Reading a nanobody interface on a YbaB/EbfC family protein

The target is a YbaB/EbfC family nucleoid-associated protein from Spiroplasma, or possibly one domain of it. Proteins of this family are small bacterial proteins that bind DNA. The binder is a nanobody, a single antibody domain that usually meets its target through three loops: CDR1, CDR2 and CDR3.

Target sequence: MNNFQQMLNQARMVQQKHENFKKEVFEFSNQGDLIKITVSGAYKVTLDVNFKTLLEQLDHDYEMLNDLVQVAINEAITEVKKKESKIIGTV
Starting nanobody: QVQLVESGGGLVQAEGSLRLSCLVSGDFSGFIALGWYRQAPGKQREFVARINRDGSTKYADSVRGRFTISKDNSKKTLYLQMGSLQPEDTAVYYCRLISRRMYWGQGTQVTVSS

Backbone model:
């Protein structure tokens, strides 16, 4: 196997790892289990937020609730981006 | 774990001033908001002031213009400067940190005599 064939095989491995990564689903939680988030490697997001309990704990501060959910989502996306960077950079 | 310890409460006459401190032990980084709440006898706990991660502040209408929230990152301390105190400001004041979890201090008593 020559150097050119080795480079092609490595590129195919990285592409396959990346395609597999896009199918993975990562779970995140915030405020205990009151904010549950999933993010896929394709960056599809789901939310399961206990709004009633959070509002009670926040003394009905709706702006704070919005900020909490926004921060939780952004942190989850950042973590998945870090995982993606490791896949791309391993070849 | 994060622990919050309030101090600086006490007895003060009306129109007086008081400065509350909240020492944060543990991880001070990554907070979403730091704030002060208060609970008067027989009343529900109410929001007083907060400082958000971006440095913006928010105040309850009842304290706007009289109270100032601030923090010192090097000392891991949250402050509440309370001026023009009135008897209705009498309450237990609680420090709160919001991060991946919500944390409360045990409170410090502020009593304003007329």
């Amino acid at each position: 196997m020559n150097n050119f064939q080795q480079m092609l095989n490595q590129a195919r491995m990285v592409q396959q790892k990346h395609e597999n990564f896009k199918k993975e689903v990562f779970e995140f939680s915030n405020q205990g289990d009151l904010i549950k988030i999933t993010v896929s490697g394709a960056y599809k997001v789901t939310l399961d937020v206990n709004f009633k309990t959070l509002l009670e704990q926040l003394d009905h501060d709706y702006e704070m609730l919005n900020d909490l959910v926004q921060v939780a989502i952004n942190e989850a996306i950042t973590e998945v981006k870090k995982k993606e960077s490791k896949i791309i950079g391993t070849v | 774990q994060v622990q919050l310890v309030e101090s600086g409460g006490g007895l003060v006459q009306a129109e007086g001033s008081l400065r509350l401190s909240c020492l944060v032990s543990g991880d001070f980084s990554g907070f979403i908001a730091l704030g002060w709440y208060r609970q008067a006898p027989g009343k529900q706990r109410e929001f007083v002031a907060r400082i958000n991660r971006d440095g913006s502040t928010k105040y309850a209408d009842s304290v706007r213009g009289r109270f100032t929230i601030s923090k010192d990152n090097s000392k891991k301390t949250l402050y509440l400067q309370m001026g023009s105190l009135q008897p209705e400001d009498t309450a237990v004041y609680y420090c709160r940190l919001i991060s991946r979890r919500m944390y409360w201090g045990q409170g410090t008593q502020v009593t304003v005599s007329s």

The site lies mostly on the target's helices, at L54, Q57, L58, E63, M64, D67, L68, Q70, V71 and E75. N30, in a strand, and the loop residues Q31, G32, D59 and D61 complete it. Greasy and acidic side chains are mixed together here. Numbering runs sequentially along each chain, not by an antibody scheme.

All structures here are computed, and every effect on binding is a prediction, not a measurement. Each mutant is built from the working design, the best-ranked one at that point, and replaces it only by ranking better. The starting nanobody has no predicted placement on the target that can be trusted.

1. R100 sits in CDR3 of the starting nanobody. What does the change R100→L do, trading a long, positively charged side chain for a shorter, greasy one? The mutant ranks better than the start and becomes the working design. L100 packs against the target's V71, A72 and E75, and its backbone hydrogen-bonds to the target's Q31. A greasy side chain probably suits V71 and A72, but the start offers no reliable contacts for comparison.

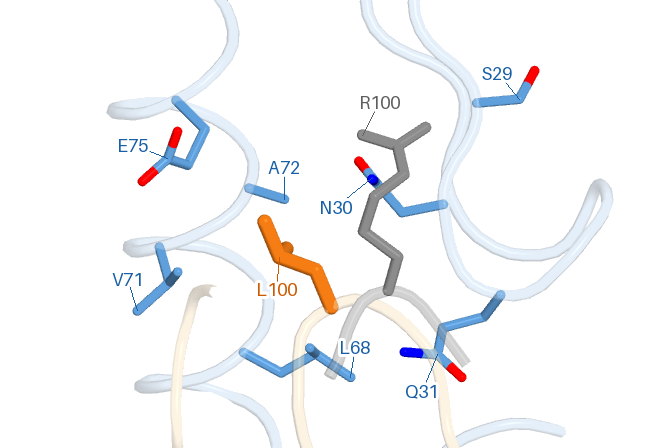
Close-up of R100→L, with the old side chain in gray, the new one in orange and the target's residues, including Q31, V71, A72 and E75, in blue. Only one of the repeated predictions is pictured each time, with dashes for its possible hydrogen bonds; the description keeps to bonds found in a majority of the models.

2. Two changes now come together: I32→V in CDR1, a slight trim, and L100→R in CDR3, which restores the arginine. How does the pair compare with the working design? It is expected to be a stronger binder, and both changes are kept. R100 still bonds to the target's Q31 through its backbone, adds a backbone-to-backbone bond there, and swaps L100's packing for a salt bridge with E75. V32 packs against D67, L68 and V71, without I32's contact with M64. Elsewhere, the binder's G30 gains a backbone hydrogen bond to E75, R50 and K58 each gain a salt bridge with E63, and Y37 loses its contacts with D59. The new charge pairs likely help. The pair does not divide the credit, but this design differs from the start only by I32→V, so that change alone outranks the start.

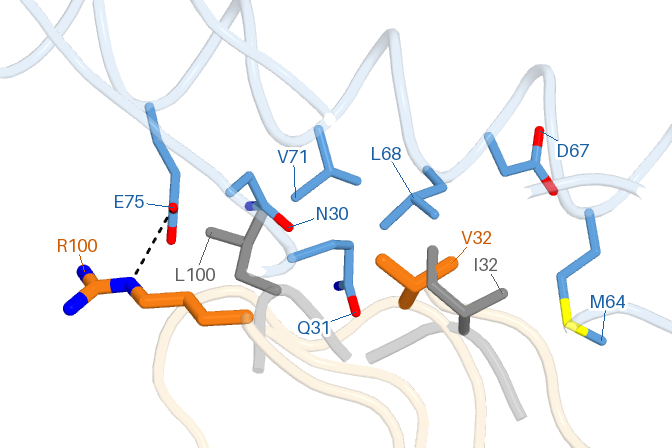
Close-up of I32→V and L100→R, with the target's Q31, M64, D67, L68, V71 and E75 among the residues drawn.

3. Can CDR3 do without two of its arginines, through R96→I and R101→S? The mutant ranks far worse, so the working design is unchanged. In that design, R96's side chain hydrogen-bonds to the backbone of the target's Q57, while R101 only grazes Q31 and G32. The mutant's placement is too uncertain to read new contacts. Isoleucine cannot make R96's hydrogen bond, which may be part of the loss, but the two changes are not separated.

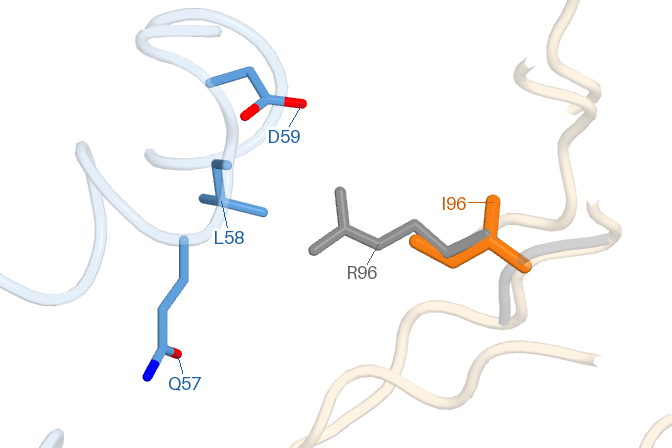
Close-up of R96→I, laid onto the earlier design's pose, with the target's Q57, L58 and D59.

4. In CDR1, G30→E adds a negative side chain and A33→L a larger greasy one. What follows? The modelled interaction gets weaker, and neither change is kept. G30's backbone bond to the target's E75 disappears, and E30 finds no steady partner. L33 packs against M64, as A33 did, but V32 loses its packing with D67 and I98 its packing with M64. A negative charge near E75 is probably unwelcome, though L33 may share the blame.

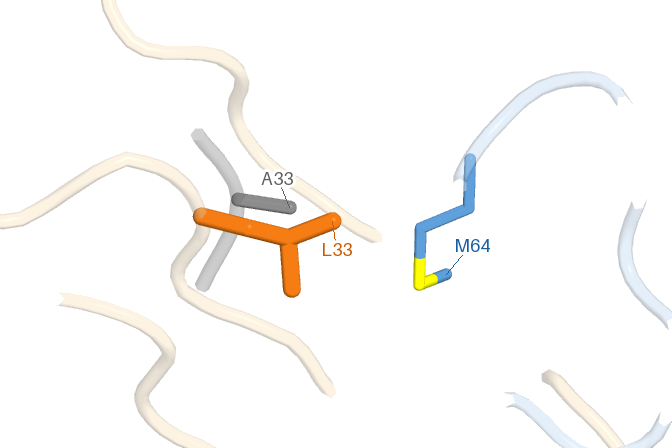
Close-up of A33→L beside the target's M64.

5. What if R50→P in CDR2 is joined by S99→A in CDR3? This mutant ranks worse, and the working design stands. R50 forms salt bridges with the target's D61 and E63 and packs against M64; P50 keeps only the packing. A99 retains S99's bond to Q31, which comes from the backbone. The missing charge pairs are the likelier reason, although the changes were made together.

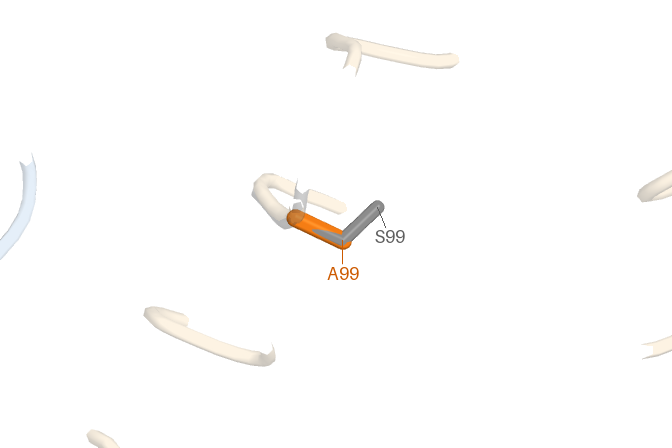
Close-up of S99→A, where no target residue is close enough to be drawn.

6. F31→Y in CDR1 adds a hydroxyl, and R53→N in CDR2 shortens a charged side chain to a neutral one. Is the pair tolerated? No: it is predicted to be severely damaging, and the working design carries on. F31 and R53 each make slight contact with the target's V71, and their replacements hold no steady contact. G30 also loses its backbone bond to E75, and V32 its packing with D67. These losses do not show which change matters more.

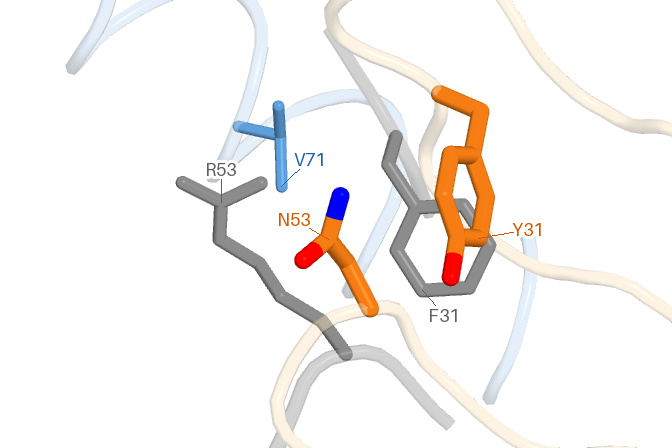
Close-up of F31→Y and R53→N near the target's V71.

7. How does the working design take F31→L in CDR1 with R101→E in CDR3, a reversal of charge? Very badly: the mutant ranks far worse and is dropped. L31 loses F31's slight contact with the target's V71. E101 still brushes Q31 and G32, as R101 did, while M102 stops packing against Q57. A negative charge may suit this acid-rich site poorly, but the pairing hides how much each change costs.

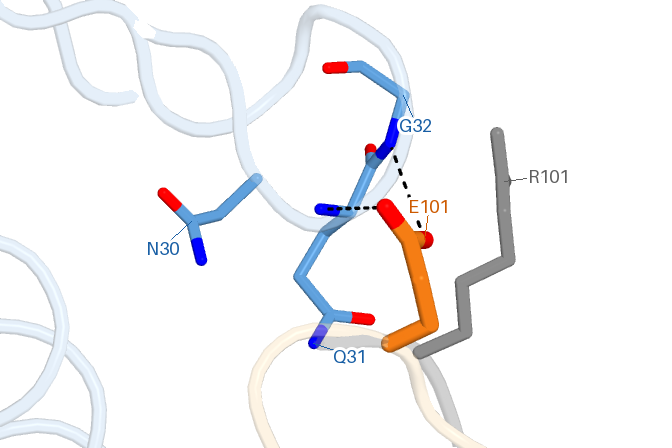
Close-up of R101→E, with the target's N30, Q31 and G32.

8. R50→Y in CDR2 replaces a charge with an aromatic ring, while R100→K in CDR3 keeps the charge on a different side chain. Does the pair hold up? It is expected to be a much weaker binder, so both arginines stay. Y50 still packs against the target's M64 but has no salt bridge to D61 or E63. K100 keeps both bonds to Q31, yet its salt bridge with E75 is gone, as is G30's backbone bond to E75. Lost charge pairing is the likely cause, shared in unknown proportion.

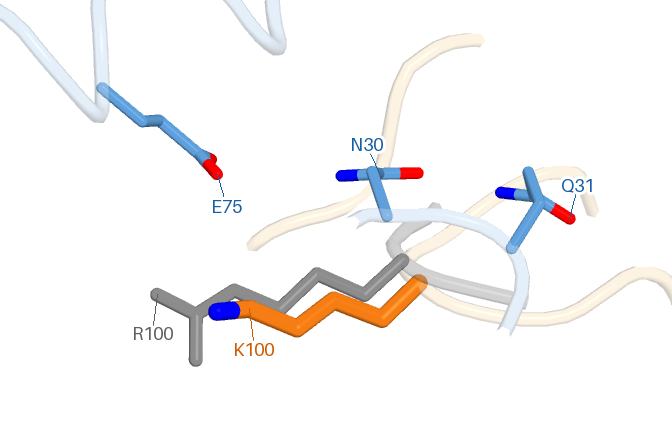
Close-up of R100→K, with the target's N30, Q31 and E75.

9. What does F31→Y do by itself? It ranks far worse, and F31 remains. The phenylalanine makes only slight contact with the target's V71, and the mutant has no dependable placement, so contacts cannot explain so large a drop. The result does show that this change alone is enough for a large predicted loss, without R53→N beside it.

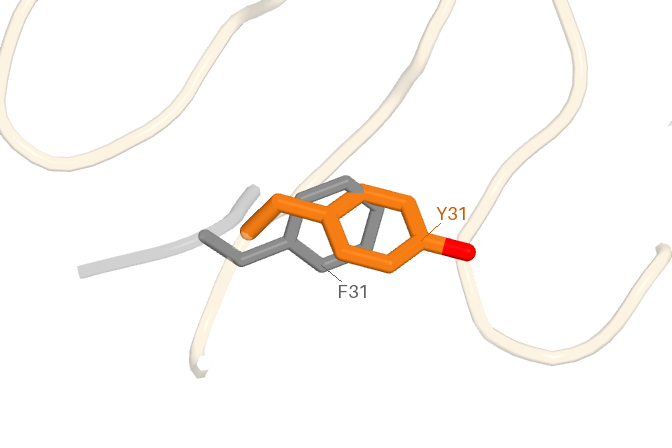
Close-up of F31→Y, where no target residue is close enough to be drawn.

10. Now R53→D in CDR2 comes with R100→Q in CDR3. Can new polar contacts make up for two lost positive charges? Apparently not: the mutant ranks worse, and the working design keeps its place. D53 loses R53's slight contact with the target's V71. Q100 keeps both bonds to Q31, packs against N30 and hydrogen-bonds through its side chain to the backbone of the target's S29, but a neutral side chain cannot form the salt bridge with E75. K58 moves its salt bridge from E63 to D61. The missing E75 pair may explain the loss, with D53's part unknown.

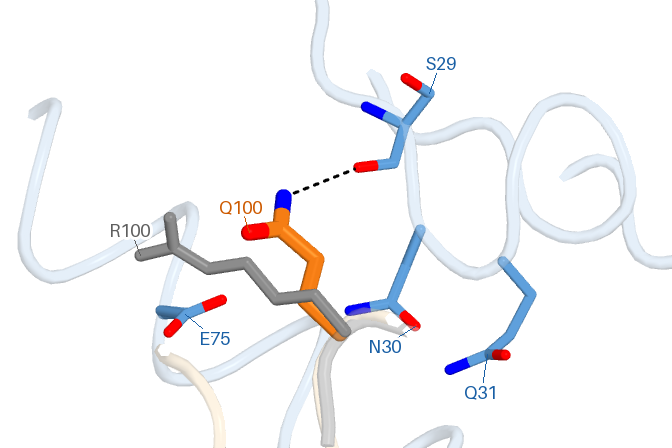
Close-up of R100→Q, with the target's S29, N30, Q31 and E75.

11. Both changes here fall in CDR3: I98→L, a swap between greasy side chains, and R100→S, a cut to a short neutral one. What is the effect? The modelled interaction gets far weaker, and the changes are discarded. In the working design I98 packs against the target's M64, while R100 bonds to Q31 and pairs with E75. The mutant's position on the target is unreliable, so its contacts cannot be read. Serine cannot replace the charge pair, a plausible part of the loss, but L98 is not cleared.

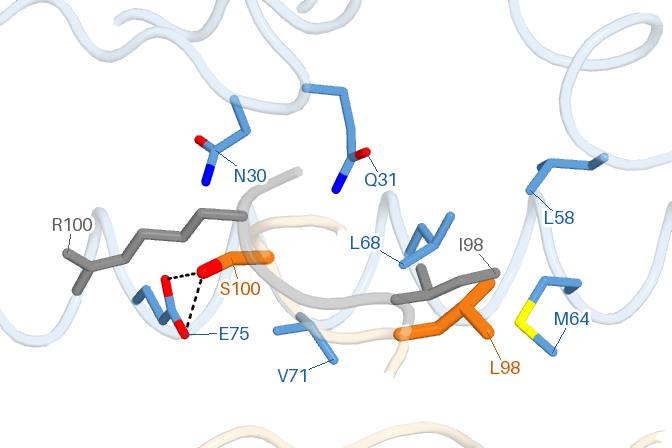
Close-up of I98→L and R100→S, with the target's Q31, M64, V71 and E75 among the residues drawn.

12. Does it matter if A33→S puts a hydroxyl in CDR1 while T57→I makes CDR2 greasier? It does: the mutant ranks worse, and the working design continues. Yet S33 packs against the target's M64 just as A33 does, and residue 57 has no steady target contact before or after. The contacts therefore offer no explanation.

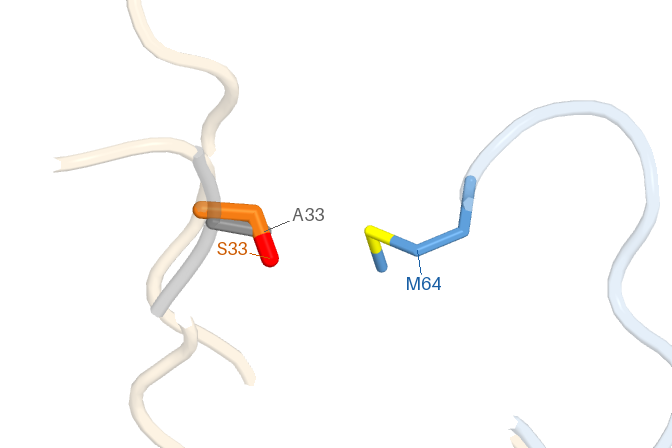
Close-up of A33→S beside the target's M64.

13. L34→I in CDR1 reshapes a greasy side chain, and R53→F in CDR2 replaces a charge with an aromatic ring. Where does this leave the design? It ranks better, and the mutant becomes the new working design. Residue 34 has no steady target contact in either version. R53 only skims the target's V71, whereas F53 packs against both D67 and V71. A large greasy ring likely suits V71, but I34 was not tested apart from it.

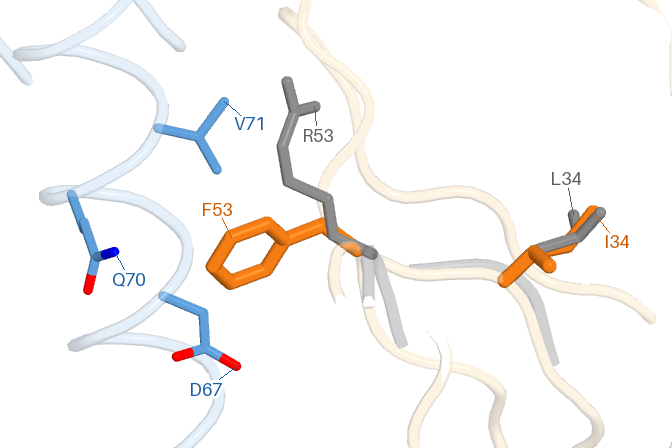
Close-up of L34→I and R53→F, with the target's D67, Q70 and V71.

14. Starting from F53, what happens when F53→E is combined with S29→T in CDR1? The pair is predicted to be highly damaging, so F53 stays. The binder's T29 brushes the target's E75 just as S29 did. E53, however, loses all of F53's packing with D67 and V71. A negative side chain near D67 probably invites repulsion, although the small change at 29 was not tested alone.

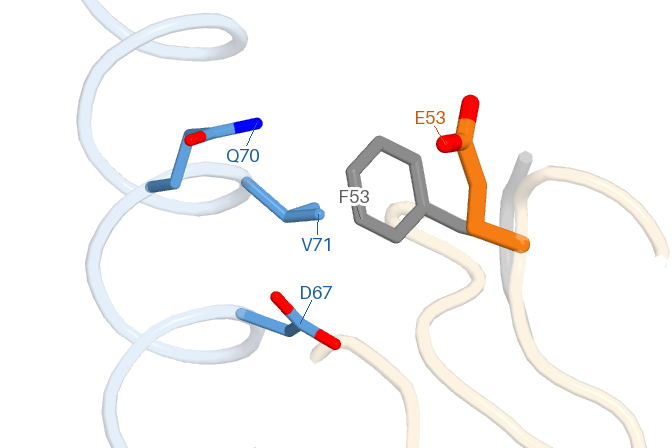
Close-up of F53→E, with the target's D67, Q70 and V71.

15. Is F31→L, made alone, acceptable in the present working design? The mutant ranks worse, and phenylalanine is retained. L31 keeps the same slight contact with the target's V71, so the contacts do not reveal the reason. What can be said is that neither leucine nor tyrosine matches phenylalanine here.

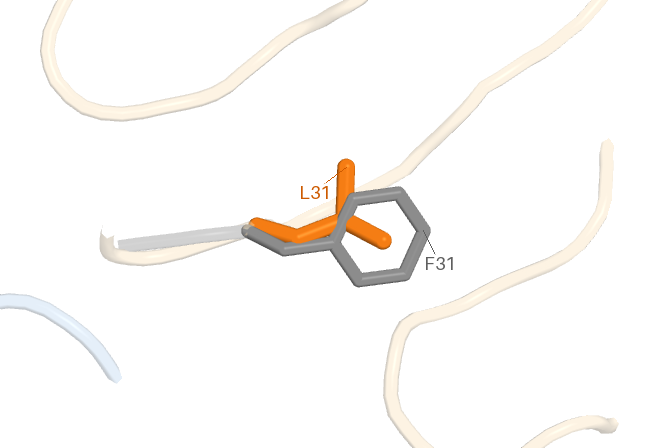
Close-up of F31→L, where no target residue is close enough to be drawn.

16. Would more aromatic bulk help, with V32→F in CDR1 and F53→W in CDR2? The mutant is expected to be a weaker binder, and the smaller side chains remain. F32 packs against the target's D67, L68 and V71 and adds M64, while W53 keeps F53's contacts with D67 and V71. But G30 loses its backbone bond to E75, R50 its salt bridge with E63, and R100 its salt bridge with E75, gaining only a side-chain bond to the backbone of the target's S29. The extra bulk may disturb these neighbours; which side chain does so is unresolved.

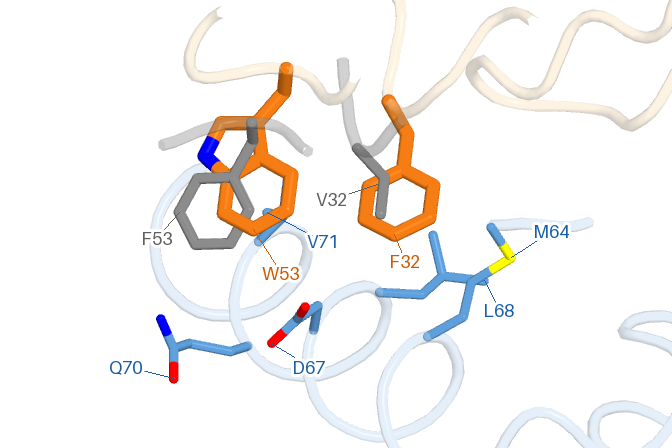
Close-up of V32→F and F53→W, with the target's M64, D67, L68, Q70 and V71.

17. G30 has no side chain beyond a hydrogen. Can G30→S, a small addition made alone, be accommodated? It ranks worse, and glycine is kept. G30's backbone hydrogen bond to the target's E75 is lost, and S30 merely grazes that residue. Even a small side chain may interfere with this backbone contact.

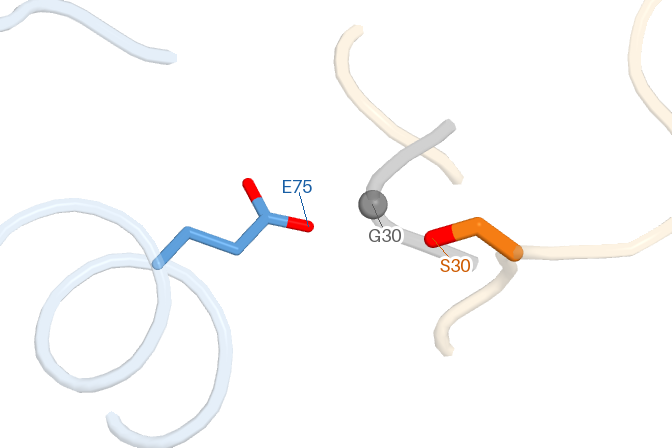
Close-up of G30→S at the target's E75, with the old binder laid onto the new pose.

18. In CDR3, I98→P brings in a rigid residue while R101→K preserves a positive charge. Does the loop cope? The modelled interaction gets far weaker, and the working design is left as it stands. I98 packs against the target's M64, and R101 lightly meets Q31 and G32. No trustworthy placement emerges for the mutant, so replacement contacts are unknown. Proline's rigidity may upset the loop, but K101 arrived with it.

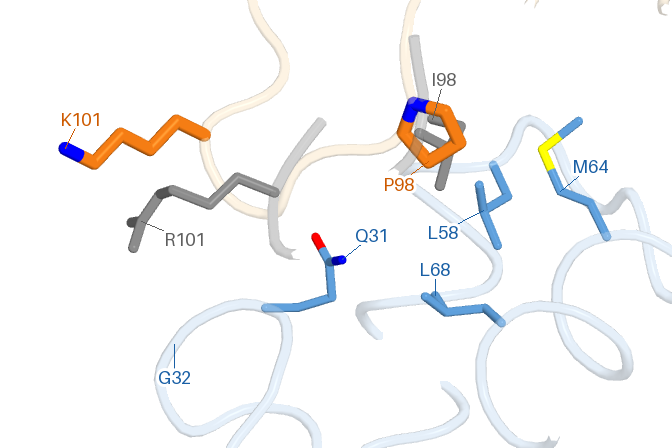
Close-up of I98→P and R101→K, laid onto the earlier design's pose, with the target's Q31, G32, L58, M64 and L68.

The best design overall is the one reached with L34→I and R53→F. It differs from the start by I32→V, L34→I and R53→F, ranks far better than the start, and has a confidently predicted interface.

Final nanobody: QVQLVESGGGLVQAEGSLRLSCLVSGDFSGFVAIGWYRQAPGKQREFVARINFDGSTKYADSVRGRFTISKDNSKKTLYLQMGSLQPEDTAVYYCRLISRRMYWGQGTQVTVSS

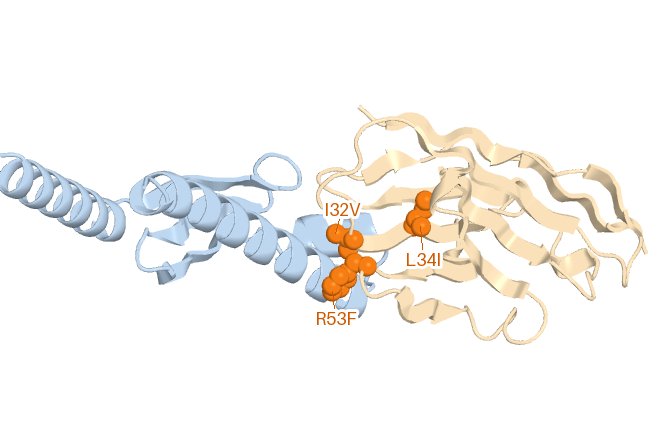
The whole final complex, with the target in pale blue, the binder in pale orange and the side chains that differ from the start shown as orange spheres.

What does this target want from a binder? The predictions favor positive side chains facing its acids: R50 toward D61 and E63, K58 toward E63, and R100 toward E75. Replacements at 50 and 100 ranked worse in the V32 background, always alongside another change; K58 itself was never changed. Context matters at 100, since leucine outranked arginine in the starting nanobody.

Between the charges, the predictions favor fitted greasy contacts: V32 against D67, L68 and V71, F53 against D67 and V71, and I98 against M64. M102 also packs against Q31, Q57 and L58, but was not itself varied. Bulk is not automatically better, as the F32 and W53 pair suggests. F31 is best left alone, since both single replacements lose, for reasons the contacts do not show.

Backbone contacts matter too. G30 is best kept as glycine to preserve its bond to E75, while S99 and R100 reach Q31 through their backbones. R96 adds a side-chain bond to the backbone of Q57. The predictions advise against negative side chains at 30, 53 and 101, and proline at 50 and 98, though each of these was tried only with a second change. Substitutions at A33 also lost, again only in pairs, so the case for alanine remains tentative.